# A nanobody against a cullin neddylation domain

The surface this nanobody covers is made of helices, short strands and the loops between them. On the target, a cullin protein neddylation domain-containing protein from Metazoa, it mixes exposed hydrophobic side chains with acidic and basic ones.

Target sequence: MRKVFKVEEDRRHEVEAAIVRIMKARKMLSHSELIVESTNQLKARFNPDPMLIKRRIENLIERDYLKRDDQDQKLYHYIT

Starting nanobody: EVQLVESGGGLVQAGGSLRLSCVASGIALDDYTLAWYRQPPGNERDWVATIYKSRTQYADSVKGRFTVSRDNAKNTLYLQMNSLEPEDTATYYCWDTPHQIWGQGTLVTVSS

Numbering is sequential along each chain, rather than following an antibody scheme. All structures are predicted, and all verdicts on binding are computed from them, not measured.

The target's Met28, Leu29, Ser30, Leu75 and His77 lie on strands, Ala25, Arg26, Glu33 and Glu37 on helices, and Lys27, Asp69 and Asp72 in loops. The starting binder meets this surface with all three of its variable loops, CDR1 to CDR3, and with the framework residues Tyr37 and Trp47. Each variant is built on, and compared with, the best design so far, called the incumbent.

## R55I

Replacing Arg55 in the binder's CDR2 with isoleucine increases predicted affinity. The arginine lies against the target's Met28, Gln71 and Leu75, forms a salt bridge with Asp69 and hydrogen-bonds to Gln71. Isoleucine keeps only the contacts with Met28 and Leu75. A compact hydrophobic side chain probably suits this patch, while exposed polar contacts may be worth little because water competes for them. This variant becomes the incumbent.

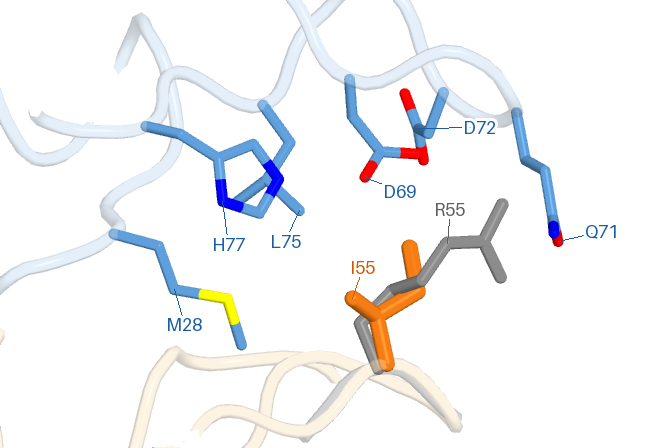
R55I near the target's Met28, Asp69, Gln71 and Leu75, with the old side chain gray, the new one orange and target residues blue. The close-ups each come from a single predicted structure, whose polar contacts are dashed; the text goes by what most predictions agree on, which may be fewer bonds.

## Q57V

With valine in place of CDR2's Gln57, predicted binding is weaker. Glutamine only grazes the target's Lys27, Met28 and His77, and the variant has no reliably modelled position on the target. Valine is shorter and cannot hydrogen-bond through its side chain, so reach or polarity may matter here. Gln57 stays.

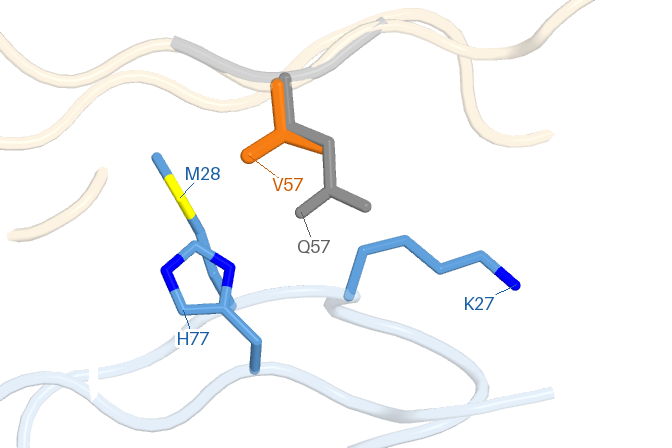
Q57V laid onto the earlier design's pose, beside the target's Lys27, Met28 and His77.

## T33V

Predicted affinity falls when Thr33 in CDR1 becomes valine. The threonine rests against the target's Leu29 and hydrogen-bonds to Glu33 through both side chain and backbone. No trustworthy complex emerges for the variant. Valine has nearly the same shape but a methyl in place of the hydroxyl, which suggests that the hydroxyl's bond to Glu33 is important. Thr33 is retained.

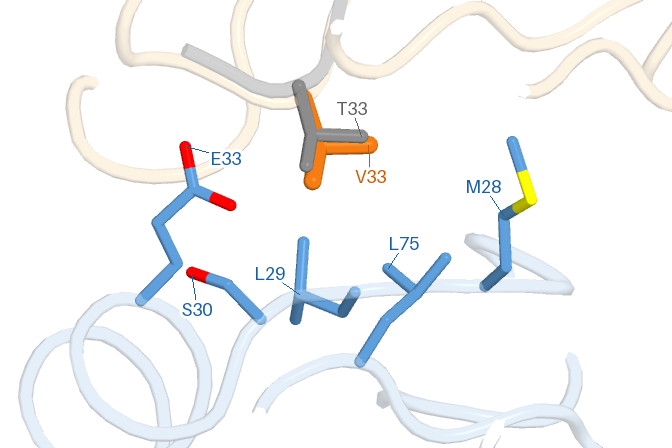
T33V superimposed on the earlier design's pose, with the target's Leu29, Ser30 and Glu33.

## Y32W and T56S

Tryptophan for Tyr32 in CDR1, together with serine for Thr56 in CDR2, leaves predicted affinity about the same. The larger ring turns a glancing contact with the target's Glu33 into closer packing, while position 56 brushes Met28 before and after. More contact does not automatically bring a better prediction, and neither replacement is kept.

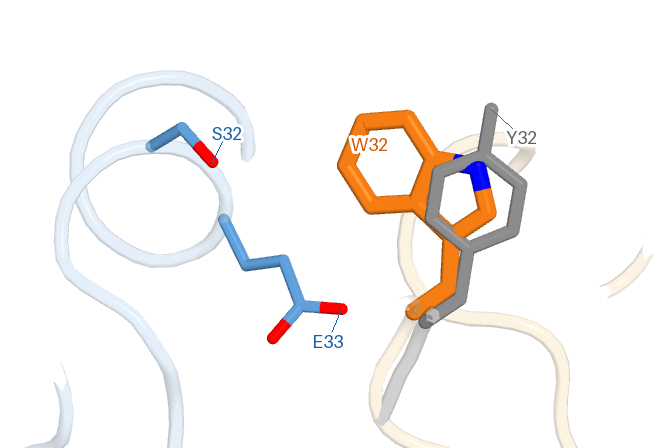
Y32W beside the target's Ser32 and Glu33.

## T97P

Changing Thr97 in CDR3 to proline makes little difference to predicted binding. Threonine sits against the target's Leu29 and Glu33, whereas proline only skims Arg26 and Glu37. The threonine's packing therefore seems dispensable, although a stiffer loop could be compensating for its loss. The incumbent stands.

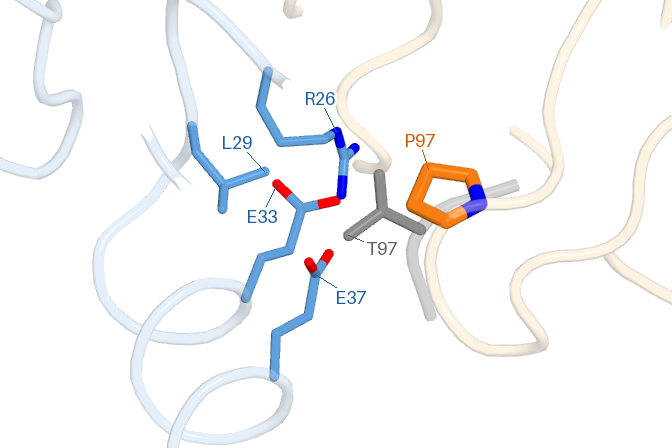
T97P among the target's Arg26, Leu29, Glu33 and Glu37.

## Y32D

Aspartate in place of the binder's Tyr32 decreases predicted affinity. Tyrosine makes only light contact with the target's Glu33, and the variant cannot be placed with confidence. A plausible cause is repulsion between the new carboxylate and Glu33, though losing the aromatic ring may also unsettle CDR1. The replacement is dropped.

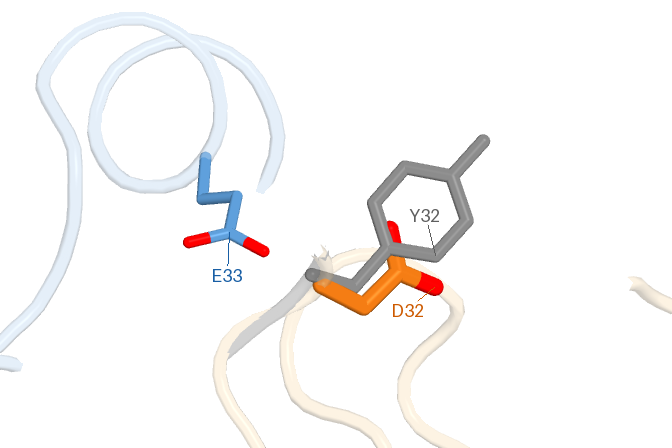
Y32D laid onto the earlier design's pose, next to the target's Glu33.

## Y52L

Predicted binding is weaker with leucine replacing Tyr52 in CDR2. The tyrosine ring spans the target's Ser30 and Leu75. Leucine keeps Leu75 but exchanges Ser30 for Met28 and Leu29. Nearby, the binder's Gln57 settles against Met28 and its Ile55 loses Leu75. Hydrophobicity alone appears insufficient, perhaps because a branched side chain fits differently from a flat ring and disturbs its neighbours. Tyr52 stays.

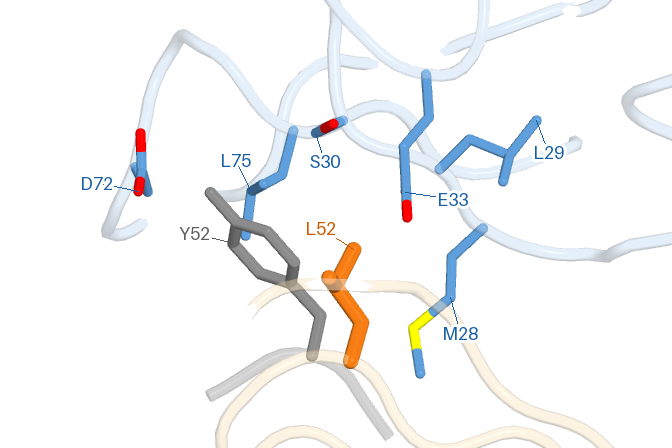
Y52L with the target's Met28, Leu29, Ser30 and Leu75.

## I51S

When Ile51 in CDR2 becomes serine, predicted affinity falls. Both residues have only marginal contact with the target's Met28, but in the variant the binder's Thr97 loses its packing against Glu33. The direct contacts explain little. This isoleucine usually faces a nanobody's core, so a small polar substitute may loosen the support for the loops. The incumbent is unchanged.

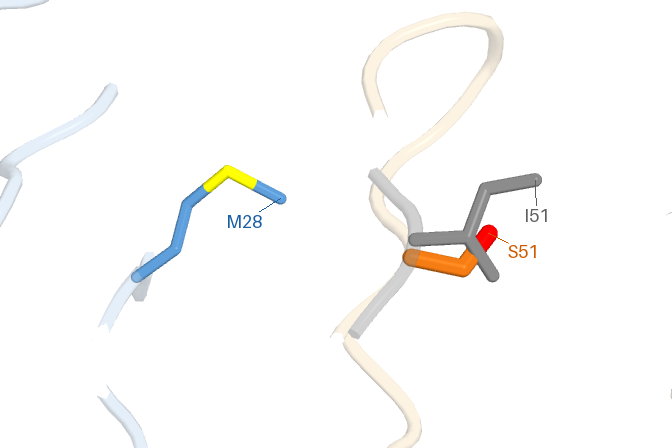
I51S near the target's Met28.

## L34V and I55Y

Combining valine for Leu34 in CDR1 with tyrosine for Ile55 in CDR2 makes predicted binding much weaker. Leu34 has no consistent target contact, while Ile55 covers the target's Met28 and Leu75. The variant yields no dependable binding arrangement. A bulky, rigid ring might crowd that patch, or valine might disturb the binder's interior, and the pair cannot separate these possibilities. Both replacements are discarded.

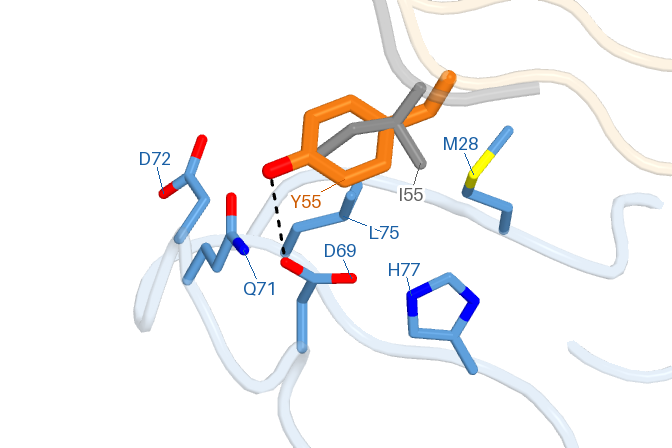
I55Y with the target's Met28, Asp69, Gln71 and Leu75.

## T50D

Predicted affinity decreases with aspartate in place of CDR2's Thr50. Threonine hydrogen-bonds to the backbone of the target's Arg26 and lies against Met28, whereas the variant's placement is uncertain. Aspartate has no hydroxyl to donate a hydrogen bond, and burying its charge beside methionine is likely to be costly. Thr50 remains.

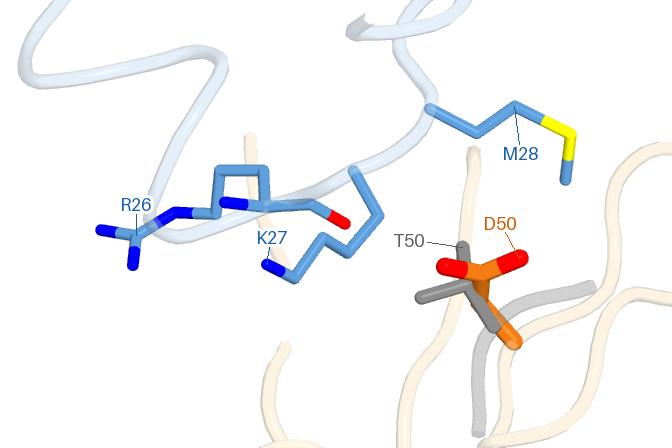
T50D beside the target's Arg26, Lys27 and Met28.

## Y52S

Shrinking the binder's Tyr52 to serine gives weaker predicted binding. Serine still touches the target's Leu75 but loses Ser30, and a hydrogen bond gained between the binder's Gln100 and the target's Glu37 does not make up the difference. A hydroxyl without the ring probably leaves too much of this surface uncovered. The variant is set aside.

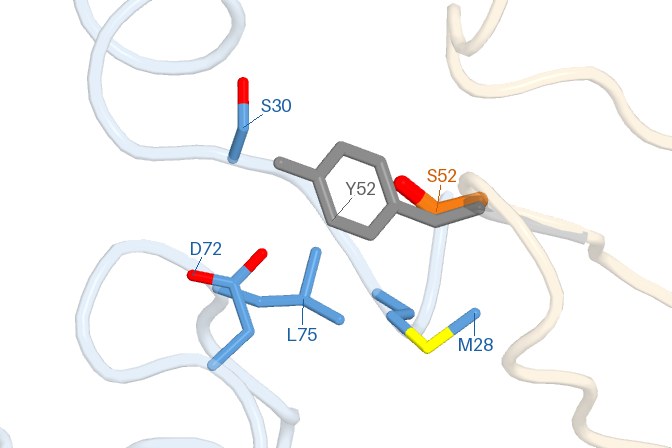
Y52S with the target's Met28, Ser30, Asp72 and Leu75.

## T56S

On its own, serine for the binder's Thr56 leaves predicted affinity essentially level. Either residue just brushes the target's Met28, so threonine's extra methyl seems to contribute little. This also suggests that Y32W, paired with it earlier, was close to neutral. The incumbent keeps Thr56.

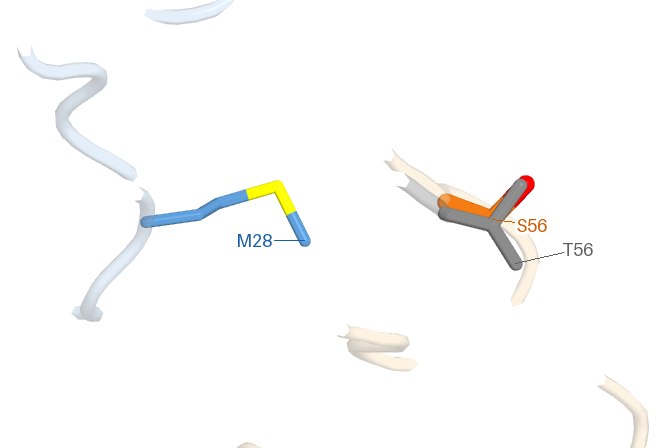
T56S near the target's Met28.

## Y52R

Predicted affinity falls with arginine in place of the binder's Tyr52. Arginine preserves the packing against the target's Ser30 and Leu75 and adds a salt bridge to Glu33, but the binder's neighbouring Lys53 loses its salt bridge to Asp72. The new charge pair thus comes at the expense of an existing one. Taken with leucine and serine, this points to a preference for tyrosine's flat, uncharged ring, which is retained.

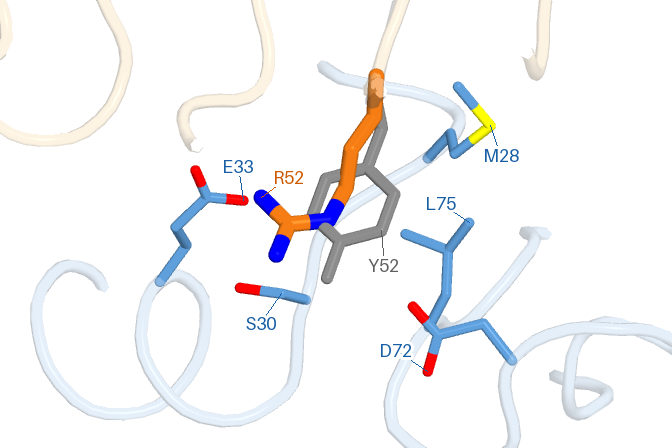
Y52R among the target's Ser30, Glu33, Asp72 and Leu75.

## Q57K

Lysine replacing the binder's Gln57 makes predicted binding stronger. Where glutamine only grazes the target, lysine lies along Lys27 and Met28 and hydrogen-bonds to His77 and the backbone of Lys27. Its long hydrocarbon stem apparently supplies packing while carrying an amino group to partners that valine could not engage. This variant, with R55I and Q57K, is the new incumbent.

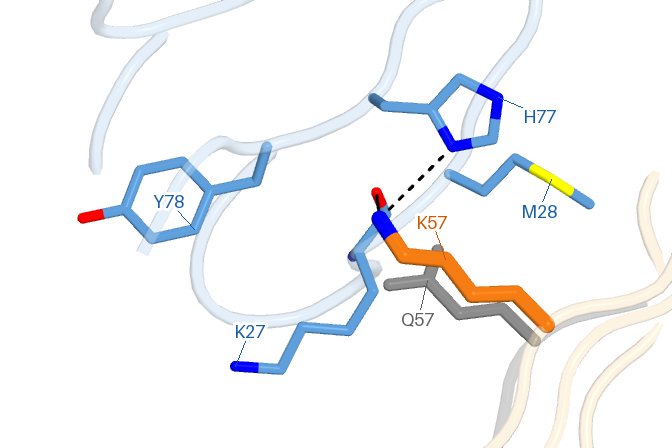
Q57K with the target's Lys27, Met28, His77 and Tyr78.

## Y32H and T97A

With histidine for Tyr32 in CDR1 and alanine for Thr97 in CDR3, predicted affinity rises sharply. His32, like tyrosine, only skims the target's Glu33. Ala97 keeps threonine's contact with Glu33 but gives up Leu29.

Much of the change lies elsewhere. The binder's Tyr52 gains a hydrogen bond to the target's Asp72, Pro98 settles against Glu33 and Gln100 against Val36, while Lys57 loses its packing with Lys27. The smaller side chains may let the loops seat better, but neither replacement is tested alone, so the credit belongs to the pair. Both enter the incumbent.

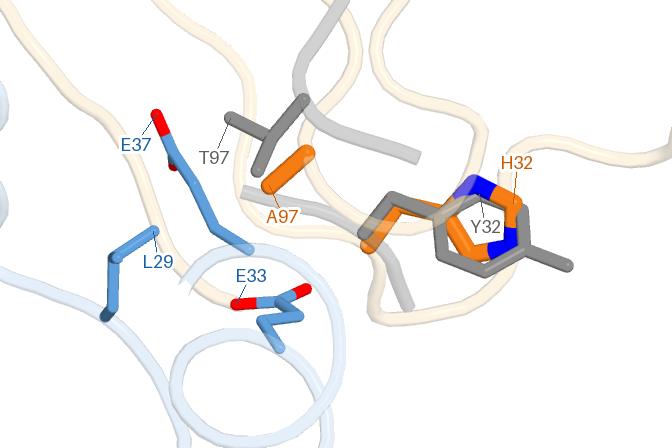
T97A and Y32H with the target's Leu29, Glu33 and Glu37.

## K57T

Predicted affinity decreases steeply when the binder's Lys57 becomes threonine. Lysine's packing against the target's Met28 and its hydrogen bond to His77 disappear, leaving only a faint contact with Thr39. The binder's Gln100 also loses Val36, and these changes suggest a shifted binding position. Threonine, like valine, is short and branched near the backbone, so a polar group seems insufficient here without reach. Lys57 stays.

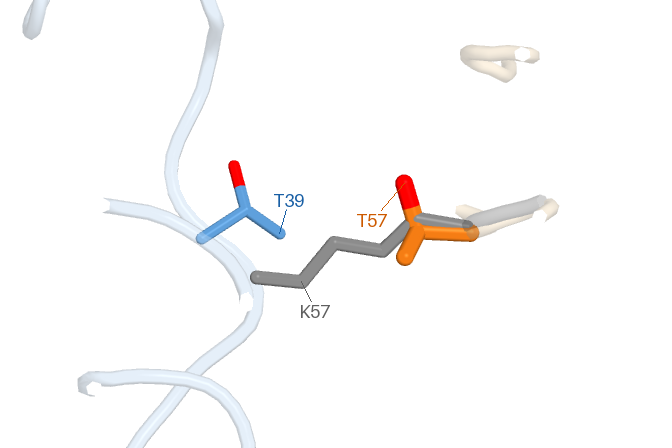
K57T near the target's Thr39, with the old binder laid onto the new pose.

## A28T

Threonine for Ala28 in the binder's CDR1 has no appreciable effect on predicted binding. Neither residue makes sustained contact with the target, so the added bulk and hydroxyl presumably have nothing to engage. The incumbent keeps its alanine.

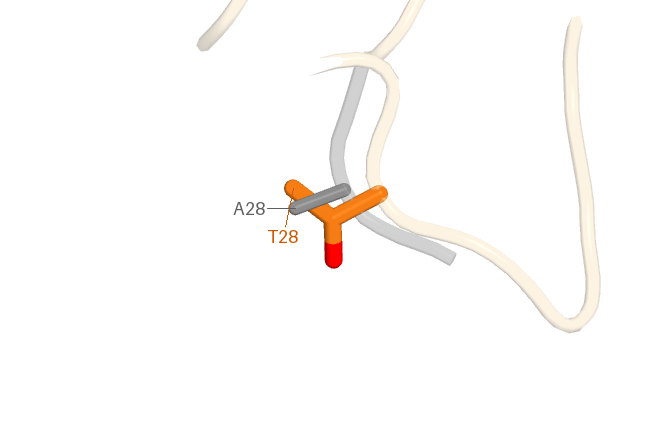
A28T, with no target residue close enough to be drawn.

## The final design

The best design overall carries Y32H, R55I, Q57K and T97A. Its interface is modelled with confidence, and its predicted binding is much stronger than that of the starting nanobody.

Final nanobody: EVQLVESGGGLVQAGGSLRLSCVASGIALDDHTLAWYRQPPGNERDWVATIYKSITKYADSVKGRFTVSRDNAKNTLYLQMNSLEPEDTATYYCWDAPHQIWGQGTLVTVSS

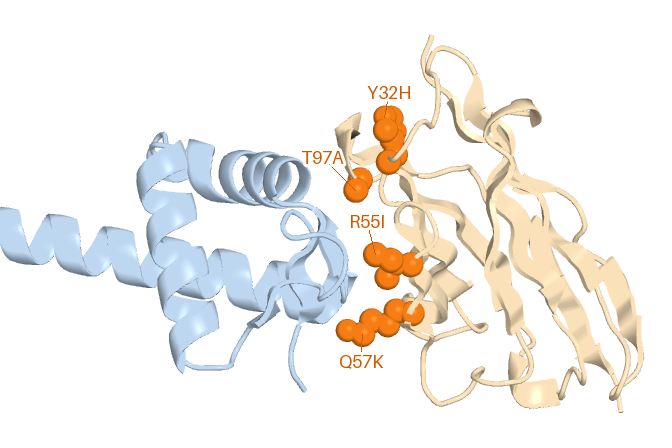
The whole final complex, with the target pale blue, the binder pale orange and the side chains that differ from the start as orange spheres.

## What this target wants from a binder

The predictions favor a CDR2 fitted around the target's Met28 and Leu75. That means a small, uncharged threonine at binder position 50, a compact hydrophobic isoleucine at 55, and a long lysine at 57 that crosses Met28 to reach His77. At 52 they favor tyrosine, which covers Ser30 and Leu75 and joins the binder's Lys53 in engaging the target's Asp72.

At the target's Glu33, the models favor keeping the hydroxyl of the binder's Thr33, with His32 and Ala97 adopted as a pair. The binder's Trp95, Pro98 and Gln100 extend the interface along the helical surface. Its Tyr37 bonds to the target's Ala25 and Arg26, and its Trp47 rests against Lys27. These supporting residues are never varied, so their preferences remain unknown.

The predictions argue against aspartate at binder positions 32 and 50, valine at 33, serine at 51, leucine, serine or arginine at 52, short branched side chains at 57, and the combination of L34V with I55Y. The small changes tried at 28 and 56 matter little. Overall, the models favor side chains with the shape and reach to fit this surface without disturbing their neighbours, even at the cost of a salt bridge.